A nanobody against a clostridial iron-only hydrogenase system regulator

The target was the iron-only hydrogenase system regulator from Clostridia, or possibly one domain of it: MARDIRVVGILVEKRAVHGPEVQEVLTRFGSRILMRCGIPDPGRERGIITLAMQAEEKEYRGLEEDLERIDGVTVKGLCLGESLG

The starting binder was this nanobody, numbered sequentially along its chain: DVQLVESGGGLVQPGGSLRLSCAASGRTVSKLVLGWFRQAPGKEREFVVAITSRGETKDAVSLEGRFTISRDNAKNTVYLQINSLRPEDTAVYYCASLSGEGFYGRVTTESVYYWGQGTLVTVSS

Computed backbone of the complex, before any changes:
Amino acid sequence: MARDIRVVGILVEKRAVHGPEVQEVLTRFGSRILMRCGIPDPGRERGIITLAMQAEEKEYRGLEEDLERIDGVTVKGLCLGESLG
Amino acid sequence: DVQLVESGGGLVQPGGSLRLSCAASGRTVSKLVLGWFRQAPGKEREFVVAITSRGETKDAVSLEGRFTISRDNAKNTVYLQINSLRPEDTAVYYCASLSGEGFYGRVTTESVYYWGQGTLVTVSS
């Protein structure tokens, strides 16, 4: 099916503890990620990661499932580009 | 970490039914993709069925729908209902936690984060 452009926000609580596992997941989806940008919390307790992806819905769902199983991780995504019919 | 404990295996007659249970404990177990694999004597482990925390299911095409998975989130337990049992269903059945990538793509044993110890199902007259 069509690979849509998606923006994904990831909030990582306790970034020092959970950040490495988040990065491992992102590496497995690397072929679908066009850009990622991370900003650590000033106190380094939390981190925010923003992705631009080109991915089918099921590929995004797989990423979402793999990230959300990590304690303290919240994922929100939205599709910017529509499939052409 | 996550622990998966299977129960319910045993000896059953052809044509019968059996329900297996898998209790999950550990971190974030309510968010896991849980499912079942099986390994018949002399064969490799093969995927049977899985369910996401949101209730979406996936089963192996070769099993023709005789295997049904359900989930009780309050108990962090998944159940495998096996109907119309045949001798070729004889196997060790393993509970597993799957990656989201595997569930929405091709499920292999490399898709598994955590395995249970397995429970033996024997179908014999």

Every structure and binding outcome here came from computation, and nothing was measured.

With p.Thr28Ser, the first trial, the binder was expected to bind more tightly. Thr28 in CDR1 had rested against target Arg69 and Asp71 and hydrogen-bonded to the Arg69 backbone, whereas serine made no lasting contact. Binder Arg27 took up a bond to that backbone, binder Ser53 gained one to target Glu65, and binder Arg54 settled against target Glu64. Losing a methyl group may have let the loops seat better. The edit entered the parent sequence, the best design so far.

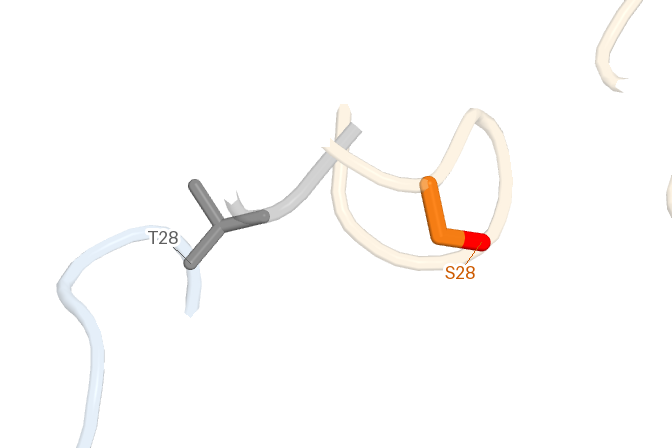
Close-up of p.Thr28Ser with the old binder laid onto the new pose, old side chain gray and new orange; target residues, blue in these views, are too distant to appear. Throughout, dashed lines are the polar contacts of just the one model drawn; only those that persist from model to model count as bonds in the text.

Modelling of p.Tyr104Ala indicated greatly impaired binding. Tyr104 in CDR3 had lain against target Lys58, Arg61 and Gly62, and the alanine variant could not be placed reliably. A glycine in a helix leaves room for a ring to lie flat between longer side chains, a space that alanine was probably too small to cover.

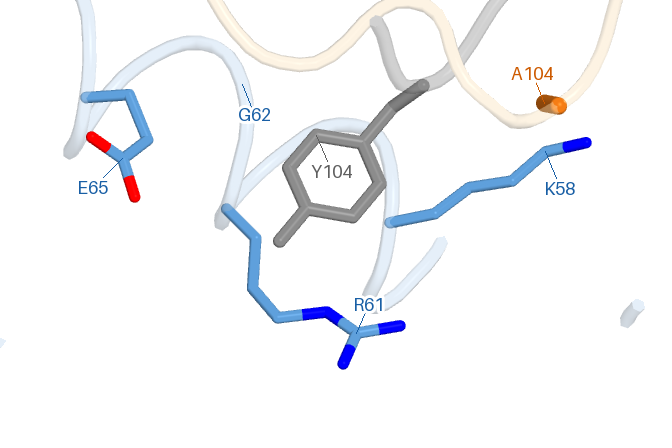
p.Tyr104Ala laid onto the parent's pose, with target Lys58, Arg61, Gly62 and Glu65.

The pair p.Val29Ile and p.Thr52Ser was predicted to come out ahead of the parent sequence. Position 29 in CDR1 had no persistent target contact with either residue, and position 52 in CDR2 only grazed target Glu65 before and after. Binder Arg54 stopped packing against target Glu64. These contacts did not explain the gain, and neither edit could be credited alone. Both were carried forward.

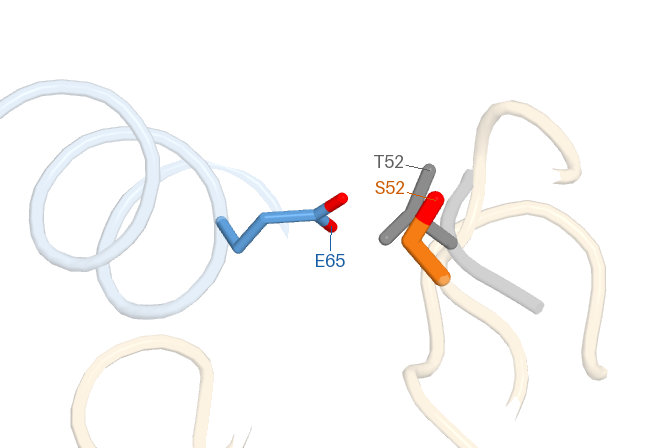
p.Thr52Ser beside target Glu65.

With p.Tyr104Leu, the binder was expected to bind far less tightly. No dependable pose replaced the one in which tyrosine covered target Lys58, Arg61 and Gly62. Since leucine is sizeable and hydrophobic, the patch seemed to need something more particular, perhaps the reach and flat face of an aromatic ring.

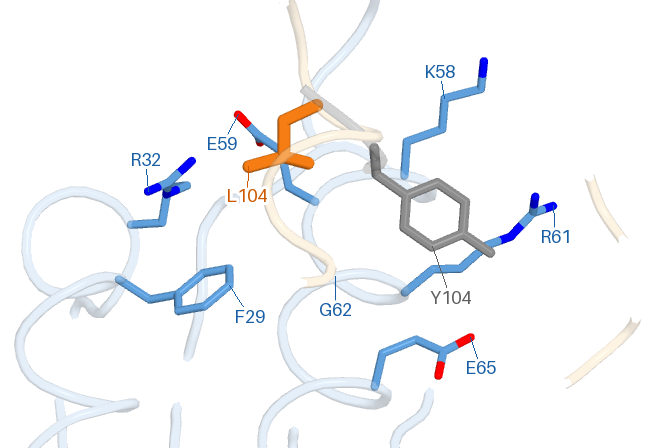
p.Tyr104Leu laid onto the parent's pose, with target residues including Lys58, Arg61 and Gly62.

For p.Ser53His with p.Tyr113Asn, the prediction was severely impaired binding. Ser53 in CDR2 had hydrogen-bonded to target Glu65 through both backbone and side chain. Tyr113 in CDR3 had bonded to target Arg28 and Asp66 while leaning on Arg69. The variant had no trustworthy pose, and with both sites altered, the loss could not be assigned to either.

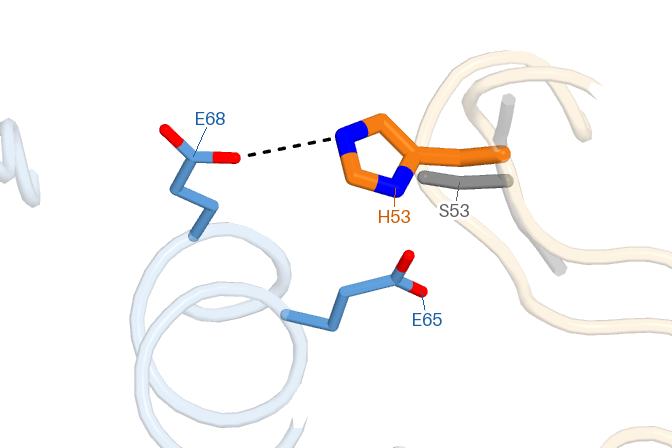
p.Ser53His near target Glu65 and Glu68.

The combination of p.Val33Leu and p.Tyr104Leu was predicted to fall far behind the parent sequence. Val33 in CDR1 had nestled against target Glu65, and Tyr104 against its usual patch, but the new complex could not be modelled with confidence. Leucine at 104 had already done this alone, so the trial revealed little about position 33.

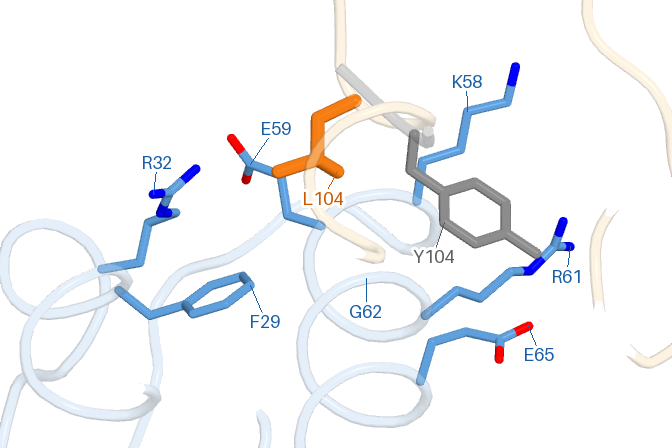
p.Tyr104Leu laid onto the parent's pose, with target Lys58, Arg61, Gly62 and their neighbours.

With p.Ser53Arg and p.Ser99Tyr, much weaker binding was expected. Binder Ser53 had held target Glu65, while Ser99 in CDR3 had only brushed target Asp66. No reliable pose emerged. Arginine might seem suited to nearby glutamates, but both edits put large side chains where small ones had been, and either could have crowded the interface.

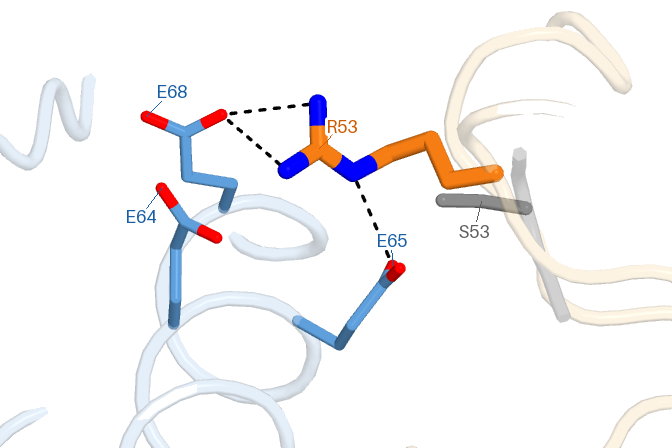
p.Ser53Arg near target Glu64, Glu65 and Glu68.

Modelling of p.Ser52His together with p.Ser53Tyr pointed to heavily impaired binding. Both binder serines had been near target Glu65, the first at the margin and the second hydrogen-bonded to it. The variant's position was left uncertain, possibly because adjacent rings were too bulky for this part of CDR2.

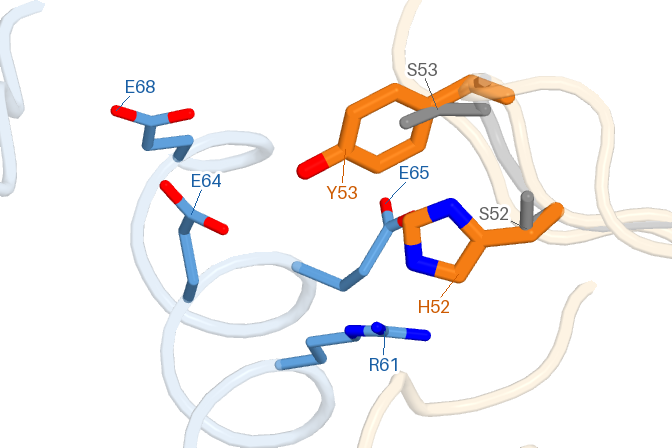
p.Ser52His and p.Ser53Tyr laid onto the parent's pose, with target Arg61, Glu64, Glu65 and Glu68.

The edits p.Val33His and p.Tyr114Lys were predicted to finish well behind the parent sequence. Binder Val33 had packed against target Glu65, and Tyr114 in CDR3 had lightly touched target Arg69. No credible pose was found. Histidine may have fitted the valine's space poorly, or lysine may have been repelled by Arg69; the trial could not separate these possibilities.

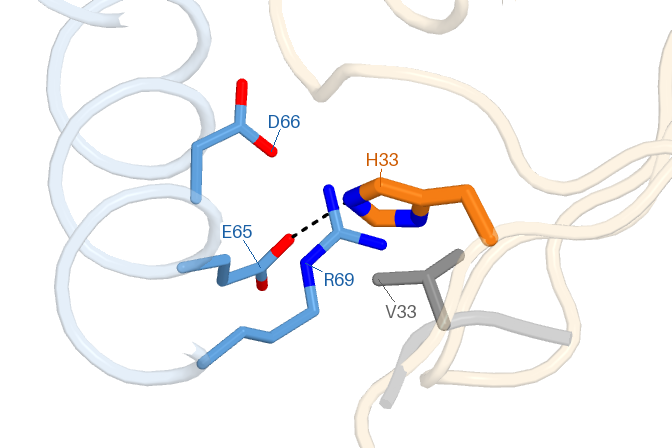
p.Val33His with target Glu65, Asp66 and Arg69.

With p.Ser53Tyr alone, the binder was expected to bind much less tightly. The tyrosine packed against target Glu65 and Glu68 and hydrogen-bonded to Glu68, but the serine's bonds to Glu65 were gone. Binder Tyr104 gained a hydrogen bond and packing with Glu65, while binder Leu32 lost its hold on target Arg69. The new contacts apparently could not replace the close fit of serine, and this edit could have accounted for the earlier loss alongside p.Ser52His.

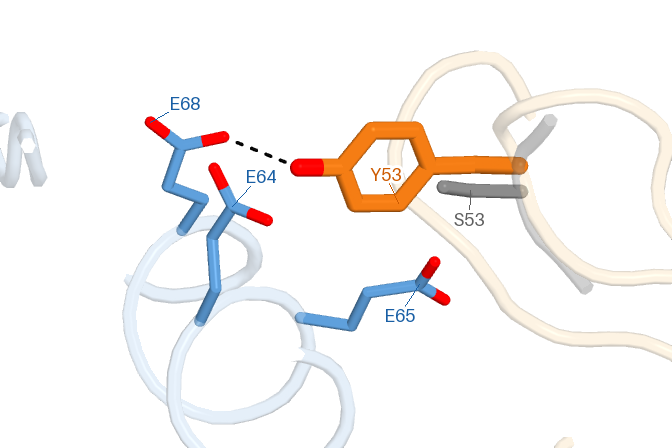
p.Ser53Tyr with target Glu64, Glu65 and Glu68.

The computed result for p.Ser52Asn was impaired binding. Asparagine, like serine, scarcely reached target Glu65, but binder Arg54 lost its salt bridge to target Glu68. The larger side chain may have nudged CDR2 enough to disturb that neighbouring charge pair.

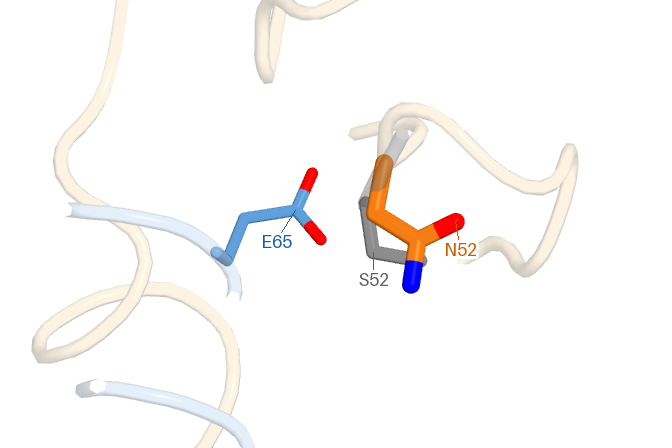
p.Ser52Asn beside target Glu65.

The edit p.Tyr113Trp was predicted to come out about level with the parent sequence. Tryptophan gave up the tyrosine's hydrogen bonds to target Arg28 and Asp66, but packed against Asp66 as well as Arg69. Its broader ring plausibly compensated for the missing hydroxyl. With no clear gain, tyrosine stayed.

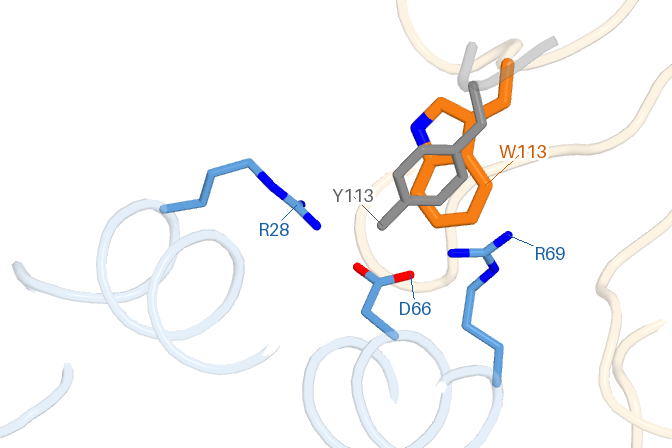
p.Tyr113Trp with target Arg28, Asp66 and Arg69.

With p.Thr109Val, the binder was expected to bind about as tightly as before. Neither residue at this CDR3 position kept contact with the target, which probably explained why exchanging a hydroxyl for a methyl mattered little. The edit was not kept.

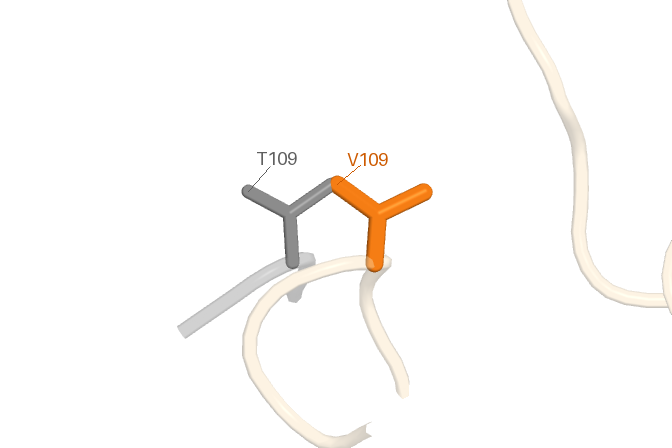
p.Thr109Val, with no target residue near enough to draw.

Modelling of p.Tyr113Lys indicated impaired binding. Lysine still lay against target Arg69, but it lost the hydrogen bonds to target Arg28 and Asp66 and brought a positive charge close to both arginines. A new bond from the backbone of binder Leu98 to Arg69 did not make up the difference. Given the tolerance of tryptophan, repulsion and loss of the ring were likelier causes than the missing bonds alone.

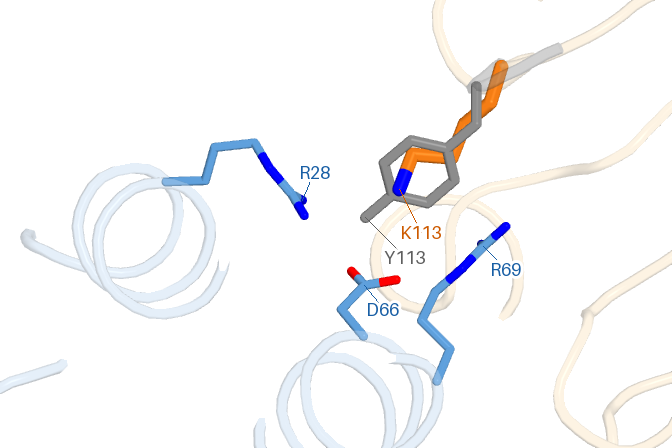
p.Tyr113Lys with target Arg28, Asp66 and Arg69.

The edit p.Arg27Asn was predicted to finish roughly even with the parent sequence. Arg27 in CDR1 had hydrogen-bonded to the backbone of target Arg69 while sitting near its like charge. Asparagine made no stable contact, and binder Leu32 also came away from Arg69. Relief of repulsion may have offset these losses. Arginine was retained.

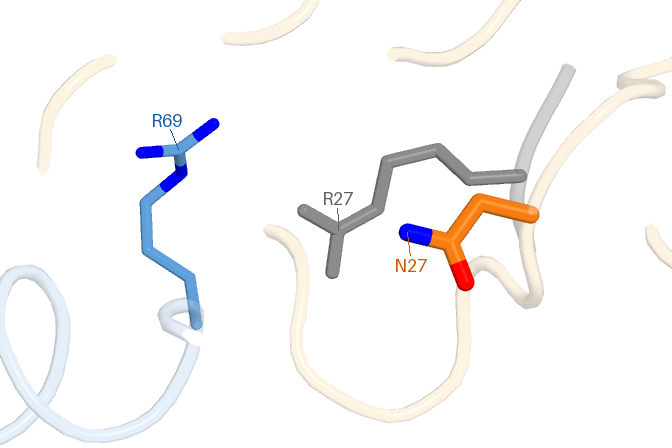
p.Arg27Asn near target Arg69.

With p.Tyr114His, the binder was expected to bind more tightly. Both rings made only glancing contact with target Arg69, so the contacts offered no explanation for the improvement. The edit joined the parent sequence.

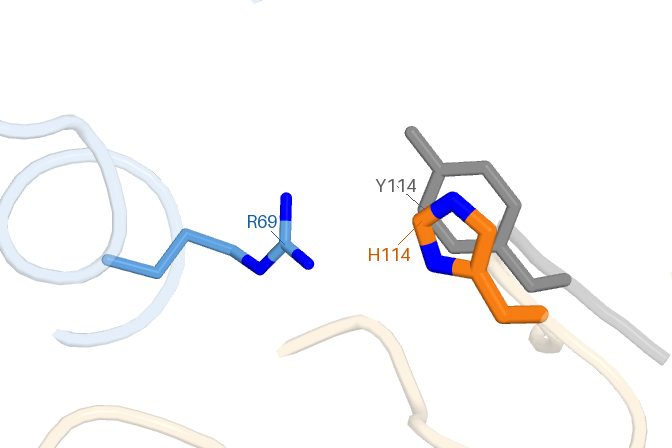
p.Tyr114His near target Arg69.

For p.Arg54Ser with p.Tyr104Leu, the prediction was greatly impaired binding. Arg54 in CDR2 had formed salt bridges with target Glu64 and Glu68, and binder Tyr104 had covered target Lys58, Arg61 and Gly62. The variant lacked a convincing pose. Serine could not supply the charge, but because p.Tyr104Leu was so damaging alone, the worth of Arg54 remained unresolved.

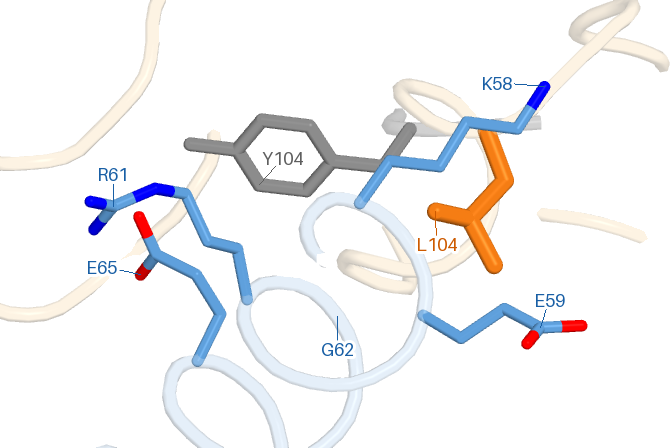
p.Tyr104Leu laid onto the parent's pose, with target Lys58, Glu59, Arg61, Gly62 and Glu65.

The edit p.Ser99Asp was predicted to land far behind the parent sequence. Binder Ser99 had skimmed target Arg28 and Asp66, and the aspartate variant could not be positioned with confidence. Although it might have paired with Arg28, a new carboxylate near target Asp66, which already had binder Glu101 close by, probably concentrated too much negative charge.

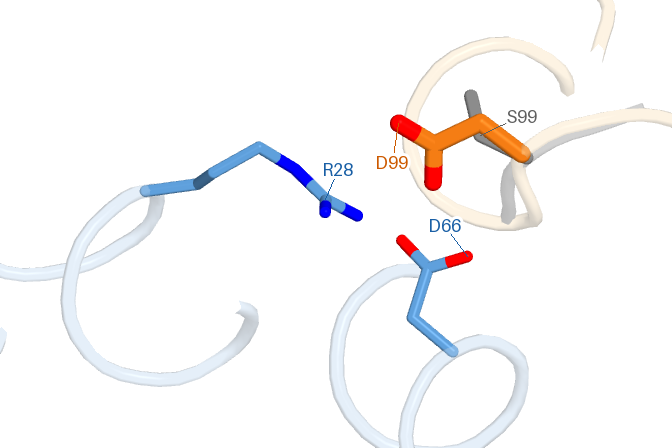
p.Ser99Asp laid onto the parent's pose, with target Arg28 and Asp66.

The best design overall carried p.Thr28Ser, p.Val29Ile, p.Thr52Ser and p.Tyr114His. It was predicted to bind far better than the starting nanobody, with moderate confidence in the modelled interface. Its sequence was: DVQLVESGGGLVQPGGSLRLSCAASGRSISKLVLGWFRQAPGKEREFVVAISSRGETKDAVSLEGRFTISRDNAKNTVYLQINSLRPEDTAVYYCASLSGEGFYGRVTTESVYHWGQGTLVTVSS

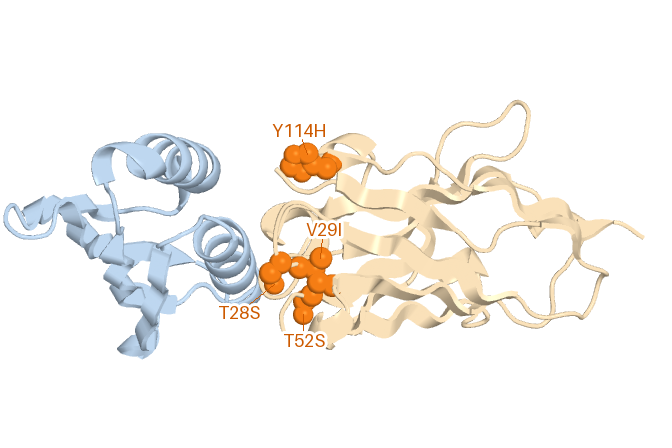
The final complex, with the target pale blue, the binder pale orange and side chains that differ from the start as orange spheres.

On this charged, helical surface, the predictions favored tyrosine at binder position 104 over target Lys58, Arg61 and Gly62, and an aromatic residue, tyrosine or tryptophan, at 113 beside target Asp66 and Arg69. They favored small serines at binder positions 52 and 53, the latter hydrogen-bonded to target Glu65. The best model also paired binder Arg54 with target Glu64 and Glu68, and binder Glu101 with target Arg28 and Phe29. The backbones of binder Gly100 and Glu101 bonded to target Asp66, while binder Leu32 and Val33 rested on target Arg69 and Glu65, respectively. None of those supporting residues was edited alone.

The predictions disfavored alanine or leucine at binder position 104, tyrosine at 53, asparagine at 52, aspartate at 99 and lysine at 113. They favored keeping the central contacts intact and making modest changes around them, since every retained edit left a residue that touched the target lightly at most.